The target was a bacterial STAS/SEC14 domain-containing protein, possibly represented here by a single domain, and the binder was a nanobody. All structures and outcomes described below were computed, and none of the estimated effects on binding has been tested by experiment.

Target sequence: MPITYRVDAGEALILTTATGTLSDDDILAHKRALLDDPSVVPGMAELSDVRGVTELAVTTDGIRMFTSFDRTNARPDGRLAIVASEDFTFGTARMYQMGGAEDNVGVFRTVEEARDWLGLPTTE

Starting nanobody sequence: QVQLVESGGGLVQAGGSLRLSCAASGSNFSDYILGWYRQAPGKQRELVATINSEGMTLYADSVKGRFTISRDNAKNTVYLQMNSLKPEDTAVYYCRHVTEYDPDDDGYWGQGTQVTVSS

In silico complex, binder last:
């Protein structure tokens, strides 16, 4: 599975990890899975760590579909922080951020930066 | 520091065309994601189109097929060609430049240019 997640009820946080080849369909399937998960509640934040992605098969049509999905099925006040250490994933995430709910999507190089933006304690 | 100057707005009849330009001062234009946003009275500002440093483009559904974003890195300018204009395209249009690879940069905004489409 290129995308896996768990729900941390203590932090009200979805922790998502992506590895290997990441495609449009993988991301849409993940978003549908979150929508159907009863432990995912309105306003819950997501931290998506994509540093393990080695190949990106995400297209501009896919990004448009992600933003359309988010508008139709958005969780109000829920933020998405994307952690991408490499330029190819970081640049694609920035395009997604600009194309969608920019106030609710953040793109970061490190987990520490992402957690700070989400208002969560940083690990150390 | 980067300054952004929009031009090309105005009054046009429905079905007409306009071309917006946004010229940037400063360095590193080729490193930016460039965008056009619009805000109609009483509405939230919305994305119209973006183009990244490699030429990848993204359009709002409401304008896809009618609007074309382009960039000229030699002139530090981003364009929005707007065809088949509709009254609902009436808004103030803002250009934006965002550093693609720096998470701390919220980018730069222009002052806006009014586009009015009469029915």
């Amino acid at each position: 599975m290129p995308i896996t997640y768990r729900v941390d009820a203590g932090e009200a946080l979805i922790l998502t990890t992506a590895t290997g080849t990441l495609s449009d369909d993988d991301i849409l399937a993940h978003k549908r899975a979150l929508l159907d998960d009863p432990s995912v509640v309105p306003g819950m934040a997501e931290l998506s760590d994509v540093r393990g992605v080695t190949e990106l098969a995400v297209t501009t049509d896919g990004i448009r579909m992600f933003t359309s999905f988010d508008r139709t099925n958005a969780r109000p006040d829920g933020r998405l922080a994307i952690v991408a250490s490499e330029d190819f994933t970081f640049g694609t995430a920035r395009m997604y951020q600009m194309g969608g709910a920019e106030d609710n999507v953040g793109v970061f190089r490190t987990v520490e930066e992402a957690r700070d933006w989400l208002g969560l304690p940083t690990t150390e | 520091q980067v300054q952004l100057v929009e031009s090309g707005g105005g009054l046009v009849q429905a079905g007409g065309s306009l071309r917006l330009s946004c010229a940037a001062s400063g360095s590193n234009f080729s490193d930016y994601i460039l965008g056009w946003y619009r805000q109609a009275p009483g509405k939230q500002r919305e994305l119209v189109a973006t183009i990244n440093s490699e030429g990848m483009t993204l359009y709002a559904d409401s304008v896809k097929g009618r609007f074309t974003i382009s960039r000229d890195n030699a002139k530090n300018t981003v364009y929005l060609q707007m065809n088949s204009l509709k009254p609902e395209d009436t808004a103030v249009y803002y250009c934006r430049h965002v550093t693609e690879y720096d998470p701390d940069d919220d980018g730069y905004w222009g002052q806006g240019t009014q586009v009015t489409v009469s029915s």

Residues are numbered sequentially along each chain, without an antibody numbering scheme. The site lay mainly on target helices carrying Thr60 to Arg64 and Asp87 to Glu102, together with a strand from Val105 to Phe108 and the nearby Arg109 and Glu113. In the starting model, CDR1 and CDR2 lay against the region around target Met95, while CDR3 extended past Arg94 toward Phe90 and Phe108. Each step made one or more replacements in the parent sequence, the best design up to that point, and was judged against it.

The first step, Arg96→Asn in CDR3, was predicted to be damaging. The arginine had formed a salt bridge with target Glu102, and without it no reliable binding pose emerged. Asparagine is short and neutral, so it probably could neither reach the carboxylate nor offset its charge. Arg96 was retained.

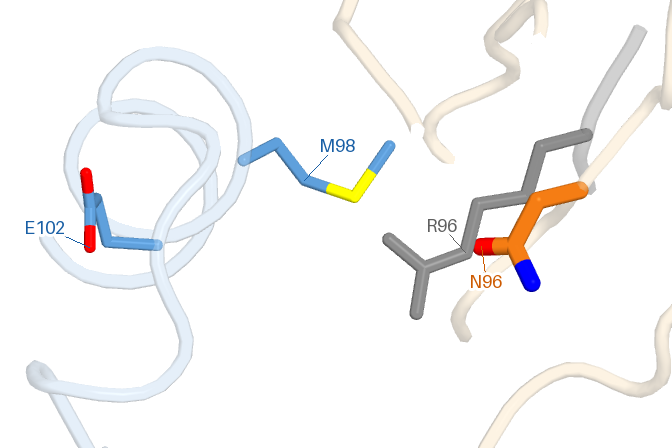
Arg96→Asn near target Met98 and Glu102, with the old side chain in gray, the new one in orange and target residues in blue. These views use one predicted model apiece and draw its polar contacts as dashes; only those that persist from model to model count as bonds in the text.

Asp102→Ile + Pro103→Val, both in CDR3, was predicted to stabilize the complex. Binder position 102 only grazed target Phe90 and Arg94 before and after, and valine rested on Phe90 and Phe108 as proline had. The neighboring binder Tyr101 gained contact with target Gly91. Shedding a charge beside an aromatic patch or freeing the backbone from proline may have helped, but the effects could not be separated. The pair entered the parent sequence.

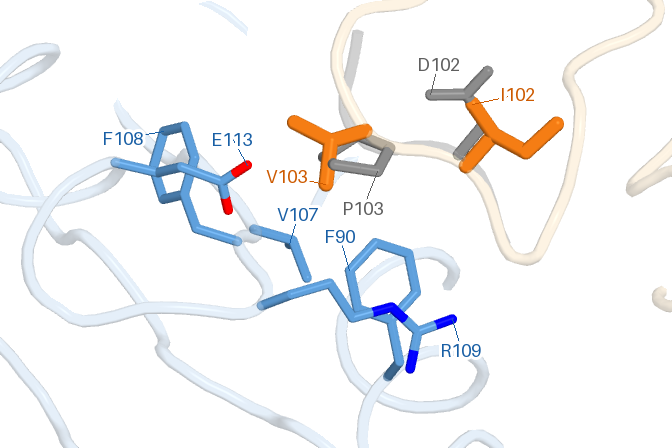
Asp102→Ile + Pro103→Val beside target Phe90, Phe108 and Glu113.

Ile33→Asp + Asn52→Ser + Leu58→Phe + Tyr59→Met, spanning CDR1 and CDR2, had a strongly negative predicted effect and was discarded. In the parent, Ile33 had packed against target Arg94, Met95 and Met98, Asn52 against Met95, and Leu58 against Ile63 and Arg64, while Tyr59 was peripheral. The variant could not be placed on the target with confidence. A carboxylate facing the methionines was a plausible liability, although no replacement was tested alone.

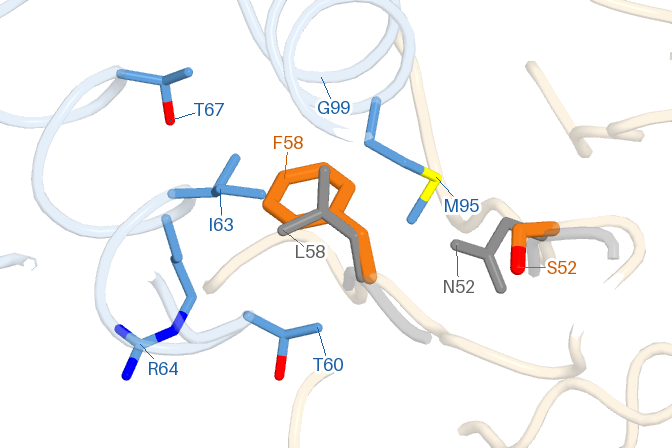
Leu58→Phe and Asn52→Ser, with the variant superimposed on the parent pose, near target Ile63, Arg64 and Met95.

With Tyr101→Met in CDR3, the nanobody was predicted to bind more weakly. Methionine preserved the tyrosine's packing on target Asp87 and Gly91 and its backbone hydrogen bond to Arg109, and also reached Phe90. Elsewhere, binder Glu100 gained a backbone hydrogen bond to target Arg94, and binder Lys64 lost its packing on target Arg64. These contacts did not readily explain the result, though a rigid ring may suit this surface better than a flexible chain. Tyrosine was kept.

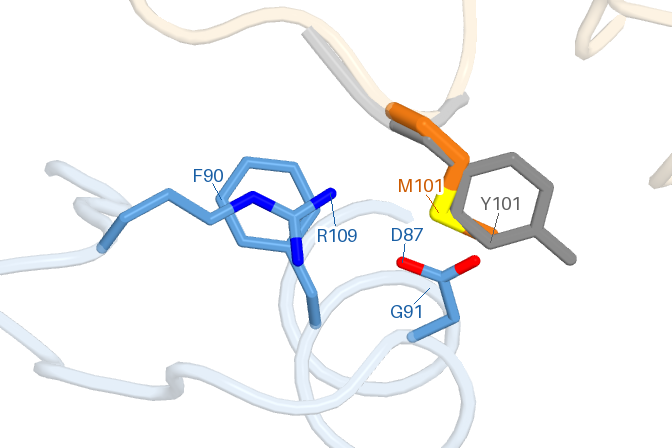
Tyr101→Met among target Asp87, Phe90, Gly91 and Arg109.

Tyr101→Arg was predicted to destabilize the complex. The backbone hydrogen bond to target Arg109 survived, but the packing on Asp87 and Gly91 disappeared, and no salt bridge to Asp87 formed in its place. This suggested that covering the helix mattered more here than offering an opposite charge. The parent sequence was unchanged.

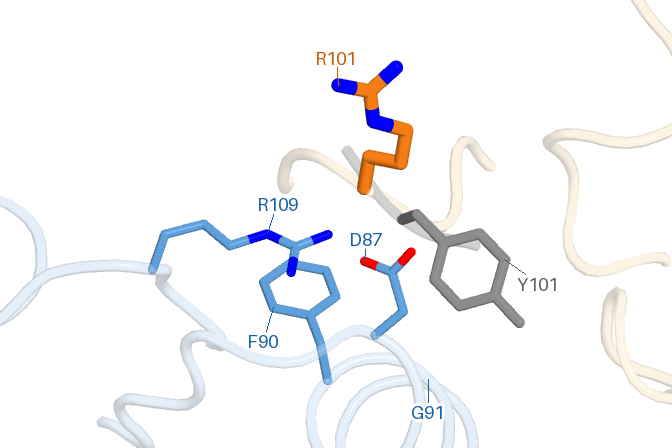
Tyr101→Arg near target Asp87, Gly91 and Arg109.

Asp104→Asn in CDR3 was predicted to be advantageous and was carried forward. The aspartate had no persistent contact with the target, and the asparagine merely brushed Phe108. Since the two are nearly the same size, the benefit may have come from removing an unpaired negative charge near an aromatic surface on an acidic protein.

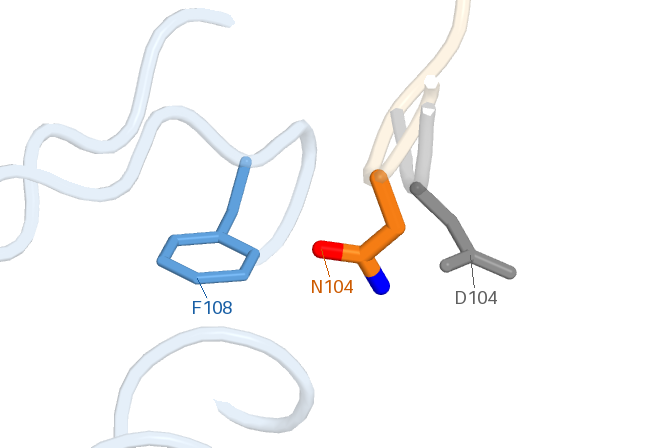
Asp104→Asn next to target Phe108.

Met56→His + Val98→Asp + Ile102→Asp + Asn104→Tyr was predicted to be severely damaging. In the parent, Met56 of CDR2 had lain against target Thr60 and Met95, and Val98 of CDR3 against target Met98, whereas Ile102 and Asn104 made only marginal contact. No dependable pose was found for the variant. Replacing hydrophobic side chains with aspartate, particularly opposite Met98, may have been costly, but the individual contributions remained unknown. None of the replacements was kept.

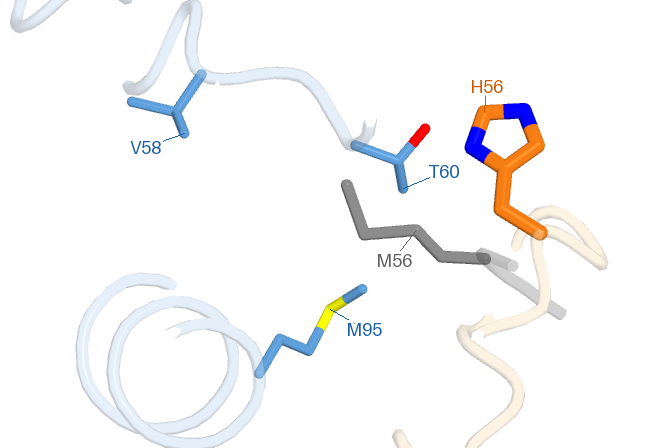
Met56→His near target Val58, Thr60 and Met95.

Thr99→Gln in CDR3 gave a nanobody predicted to bind more tightly. Both residues made a backbone hydrogen bond to target Arg94, and the adjacent binder Glu100 now made one too. The glutamine added no contact of its own, so losing the β-branched threonine may have let the loop settle more favorably around Arg94. Gln99 joined the parent sequence.

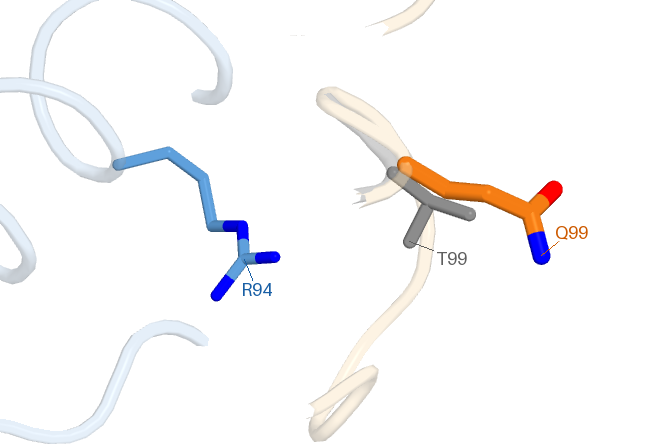
Thr99→Gln beside target Arg94.

For Ile33→Val + Thr50→Ile + Asn52→Phe + Tyr101→Asn, the predicted effect was strongly negative. The smaller Val33 touched target Met98 instead of Arg94 and Met95. Ile50 packed on Met98, where threonine had only skimmed Met95, and Phe52 maintained the contact with Met95. Asn101 kept the backbone hydrogen bond to target Arg109 but no longer covered Asp87 and Gly91. That loss agreed with the earlier results at position 101, although the other replacements could have contributed. The variant was set aside.

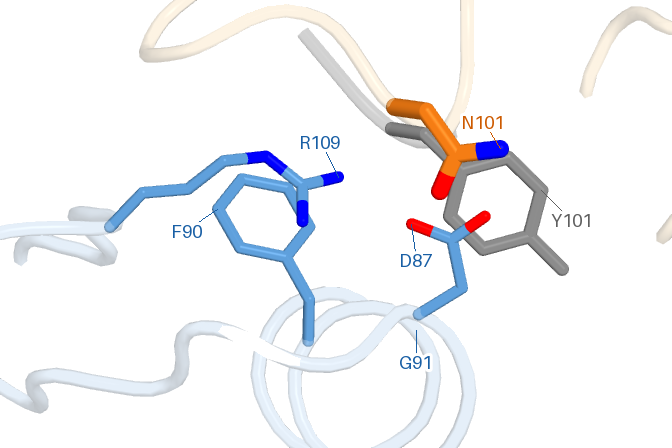
Tyr101→Asn near target Asp87, Gly91 and Arg109.

Leu58→Gln + Tyr101→Asn was predicted to weaken binding and was not adopted. Leu58 of CDR2 had packed on target Ile63 and Arg64, whereas glutamine lay against Met95 and hydrogen-bonded to its backbone. Asn101 held on to target Asp87 and Arg109 but lost Gly91, and binder Glu100 lost its bond to Arg94. Binder Met56 gained packing on target Thr59, and binder Asp61 a salt bridge with target Arg71. The new contacts apparently did not make up for those surrendered.

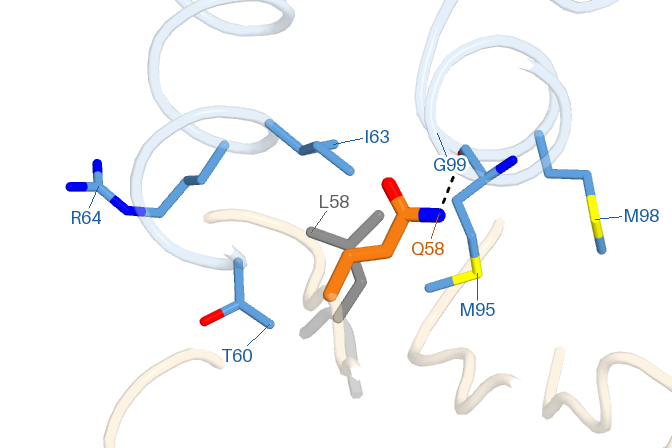
Leu58→Gln among target Ile63, Arg64 and Met95.

Thr50→Phe + Met56→Asn + Thr57→Ile + Val103→Asn was predicted to stabilize the complex, and became the parent sequence. In CDR2, Phe50 packed on target Met95 and Met98, an aromatic–methionine pairing that is often favorable. Asn56 kept Met95 but gave up Thr60, and position 57 stayed peripheral. In CDR3, Asn103 preserved the packing on target Phe90 and Phe108 while adding a hydrogen bond to Glu113. Binder Asn104 also engaged, lying against target Gly106 and hydrogen-bonding to Gln97 and the backbone of Val107. These gains seemed to outweigh the packing lost by binder Ile33 on Arg94 and Met95 and by binder Leu47 on Gly99, though no single replacement could be credited.

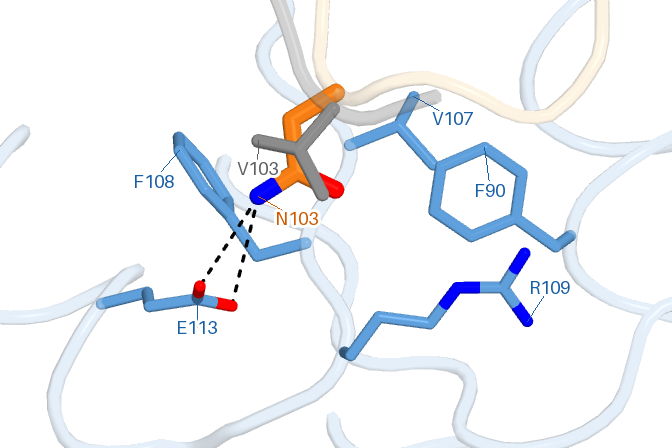
Val103→Asn near target Phe90, Phe108 and Glu113.

Val98→Leu in CDR3 was predicted to be damaging. Both side chains packed on target Met98, so the contacts offered no explanation. The space beside the methionine may simply have suited the more compact valine, which was retained.

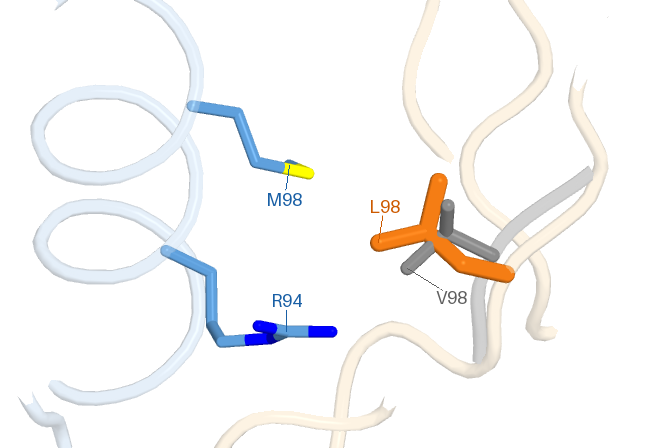
Val98→Leu beside target Arg94 and Met98.

Asp105→Glu in CDR3 had a negative predicted effect. The aspartate's backbone hydrogen bond to target Arg94 vanished, and glutamate found no lasting partner. Binder Asn103 and Asn104 lost their bonds to target Glu113 and Gln97, respectively, and Leu58 lost contact with Arg64, although Tyr101 regained Gly91. The extra methylene appeared to disturb the surrounding loop, and Asp105 was kept.

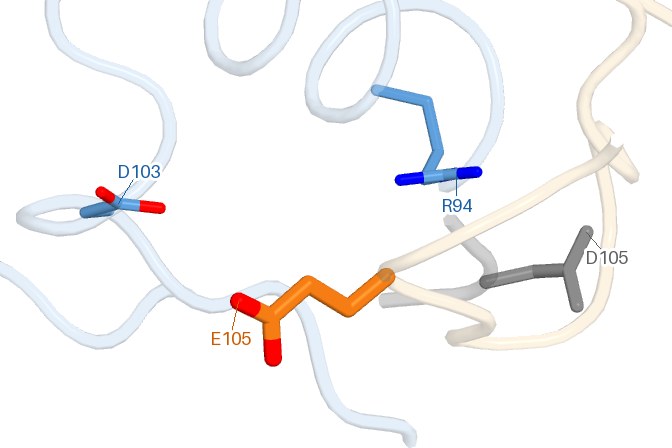
Asp105→Glu near target Arg94 and Asp103.

With Arg96→Lys, the nanobody was predicted to bind much more weakly. Lysine preserved the salt bridge with target Glu102, and binder Tyr37, Asn52 and Ile57 gained contacts with Glu102, Met95 and Thr60, respectively. However, binder Glu100 lost its bond to target Arg94, and Asn104 lost Gln97 and Gly106. A positive charge alone was therefore insufficient in the model, perhaps because the reach and broad guanidinium group of arginine also positioned CDR3. Arginine remained in the parent sequence.

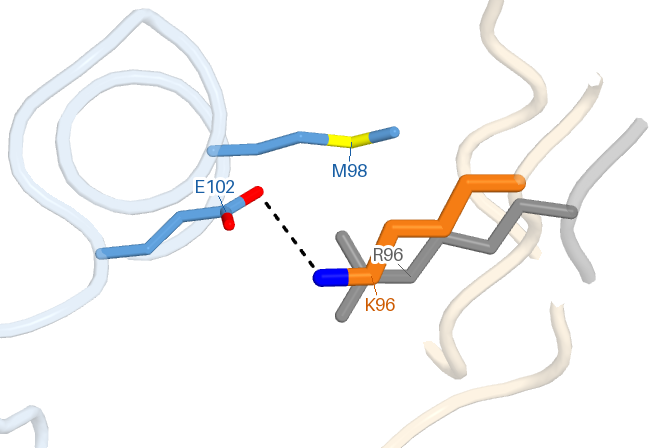
Arg96→Lys near target Met98 and Glu102.

Phe50→Thr + Ile57→Thr + Val98→Ile + Asn103→Pro was predicted to destabilize the complex and was discarded. Thr50 touched target Met98 but not Met95, Thr57 made a backbone hydrogen bond to Thr60, and Ile98 stayed against Met98. Pro103 packed on Phe90 and Phe108 but could not donate a hydrogen bond to Glu113. Binder Ile33 and Tyr37 gained packing on the central helix, while Asn56, Glu100 and Asn104 lost their respective contacts with Met95, Arg94 and Gln97. The result was consistent with a role for Phe50 and Asn103, without isolating either.

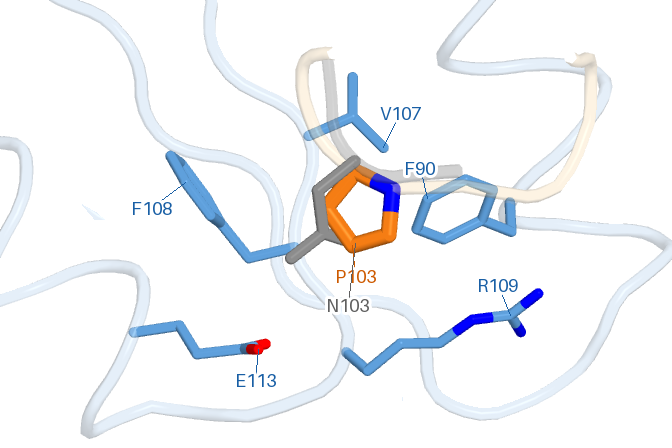
Asn103→Pro beside target Phe90, Phe108 and Glu113.

Asp105→Asn was predicted to be damaging and was not retained. Asparagine hydrogen-bonded to target Arg94 and Gln97 in place of the aspartate's backbone bond to Arg94. Binder Leu47, Arg96 and Tyr101 gained packing, but Ile33 lost target Met98, Glu100 lost Gly91, and Asn103 lost Glu113. Since glutamate had also fared worse, this position seemed to need both the short length and the charge of aspartate.

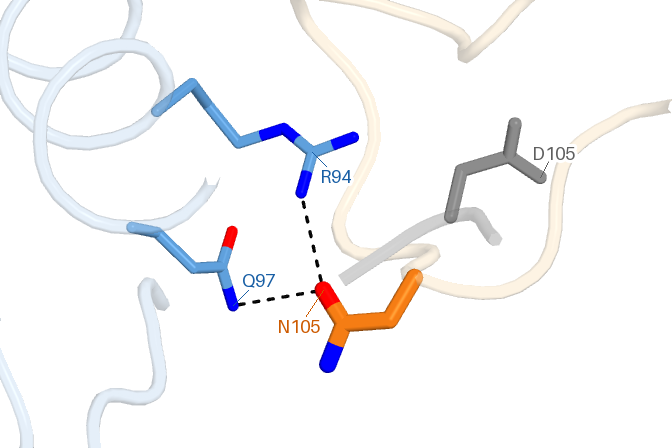
Asp105→Asn near target Arg94 and Gln97.

The best design overall came from the eleventh step. It had a confidently modeled interface and was predicted to bind much more tightly than the starting nanobody, from which it differed by Thr50→Phe + Met56→Asn + Thr57→Ile + Thr99→Gln + Asp102→Ile + Pro103→Asn + Asp104→Asn.

Final nanobody sequence: QVQLVESGGGLVQAGGSLRLSCAASGSNFSDYILGWYRQAPGKQRELVAFINSEGNILYADSVKGRFTISRDNAKNTVYLQMNSLKPEDTAVYYCRHVQEYINNDDGYWGQGTQVTVSS

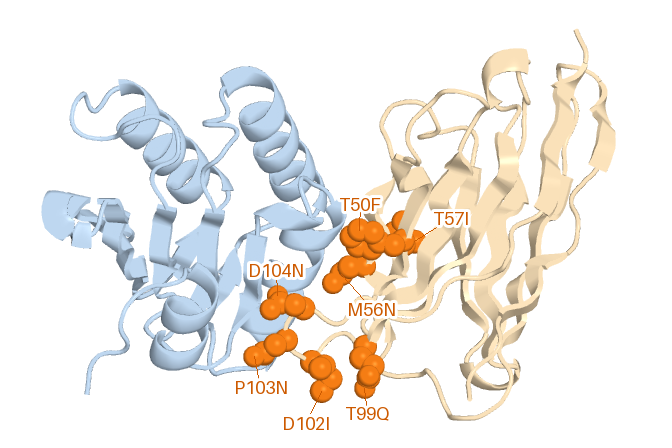
The final complex, with the target in pale blue, the binder in pale orange and side chains that differ from the start as orange spheres.

Taken together, the predictions favored hydrophobic cover for target Met95 and Met98, supplied by binder Ile33, Phe50 and a compact Val98, with Leu58 against target Ile63 and Arg64. Of these, only valine's advantage was tested by a single replacement. The clearest preferences were for arginine at binder position 96, opposite target Glu102, and tyrosine at position 101, against Asp87. Around target Arg94, the models favored backbone hydrogen bonds from binder Gln99, Glu100 and Asp105. Toward Phe90, Phe108 and the adjoining strand, they favored uncharged residues at binder positions 102 to 104, with asparagines at 103 and 104 able both to pack and to hydrogen-bond. They argued against an acidic residue at 104 and, less directly, against aspartate facing the methionines. They also disfavored seemingly conservative replacements at binder positions 96, 98 and 105, where keeping the same charge or hydrophobic character was not enough to preserve predicted binding.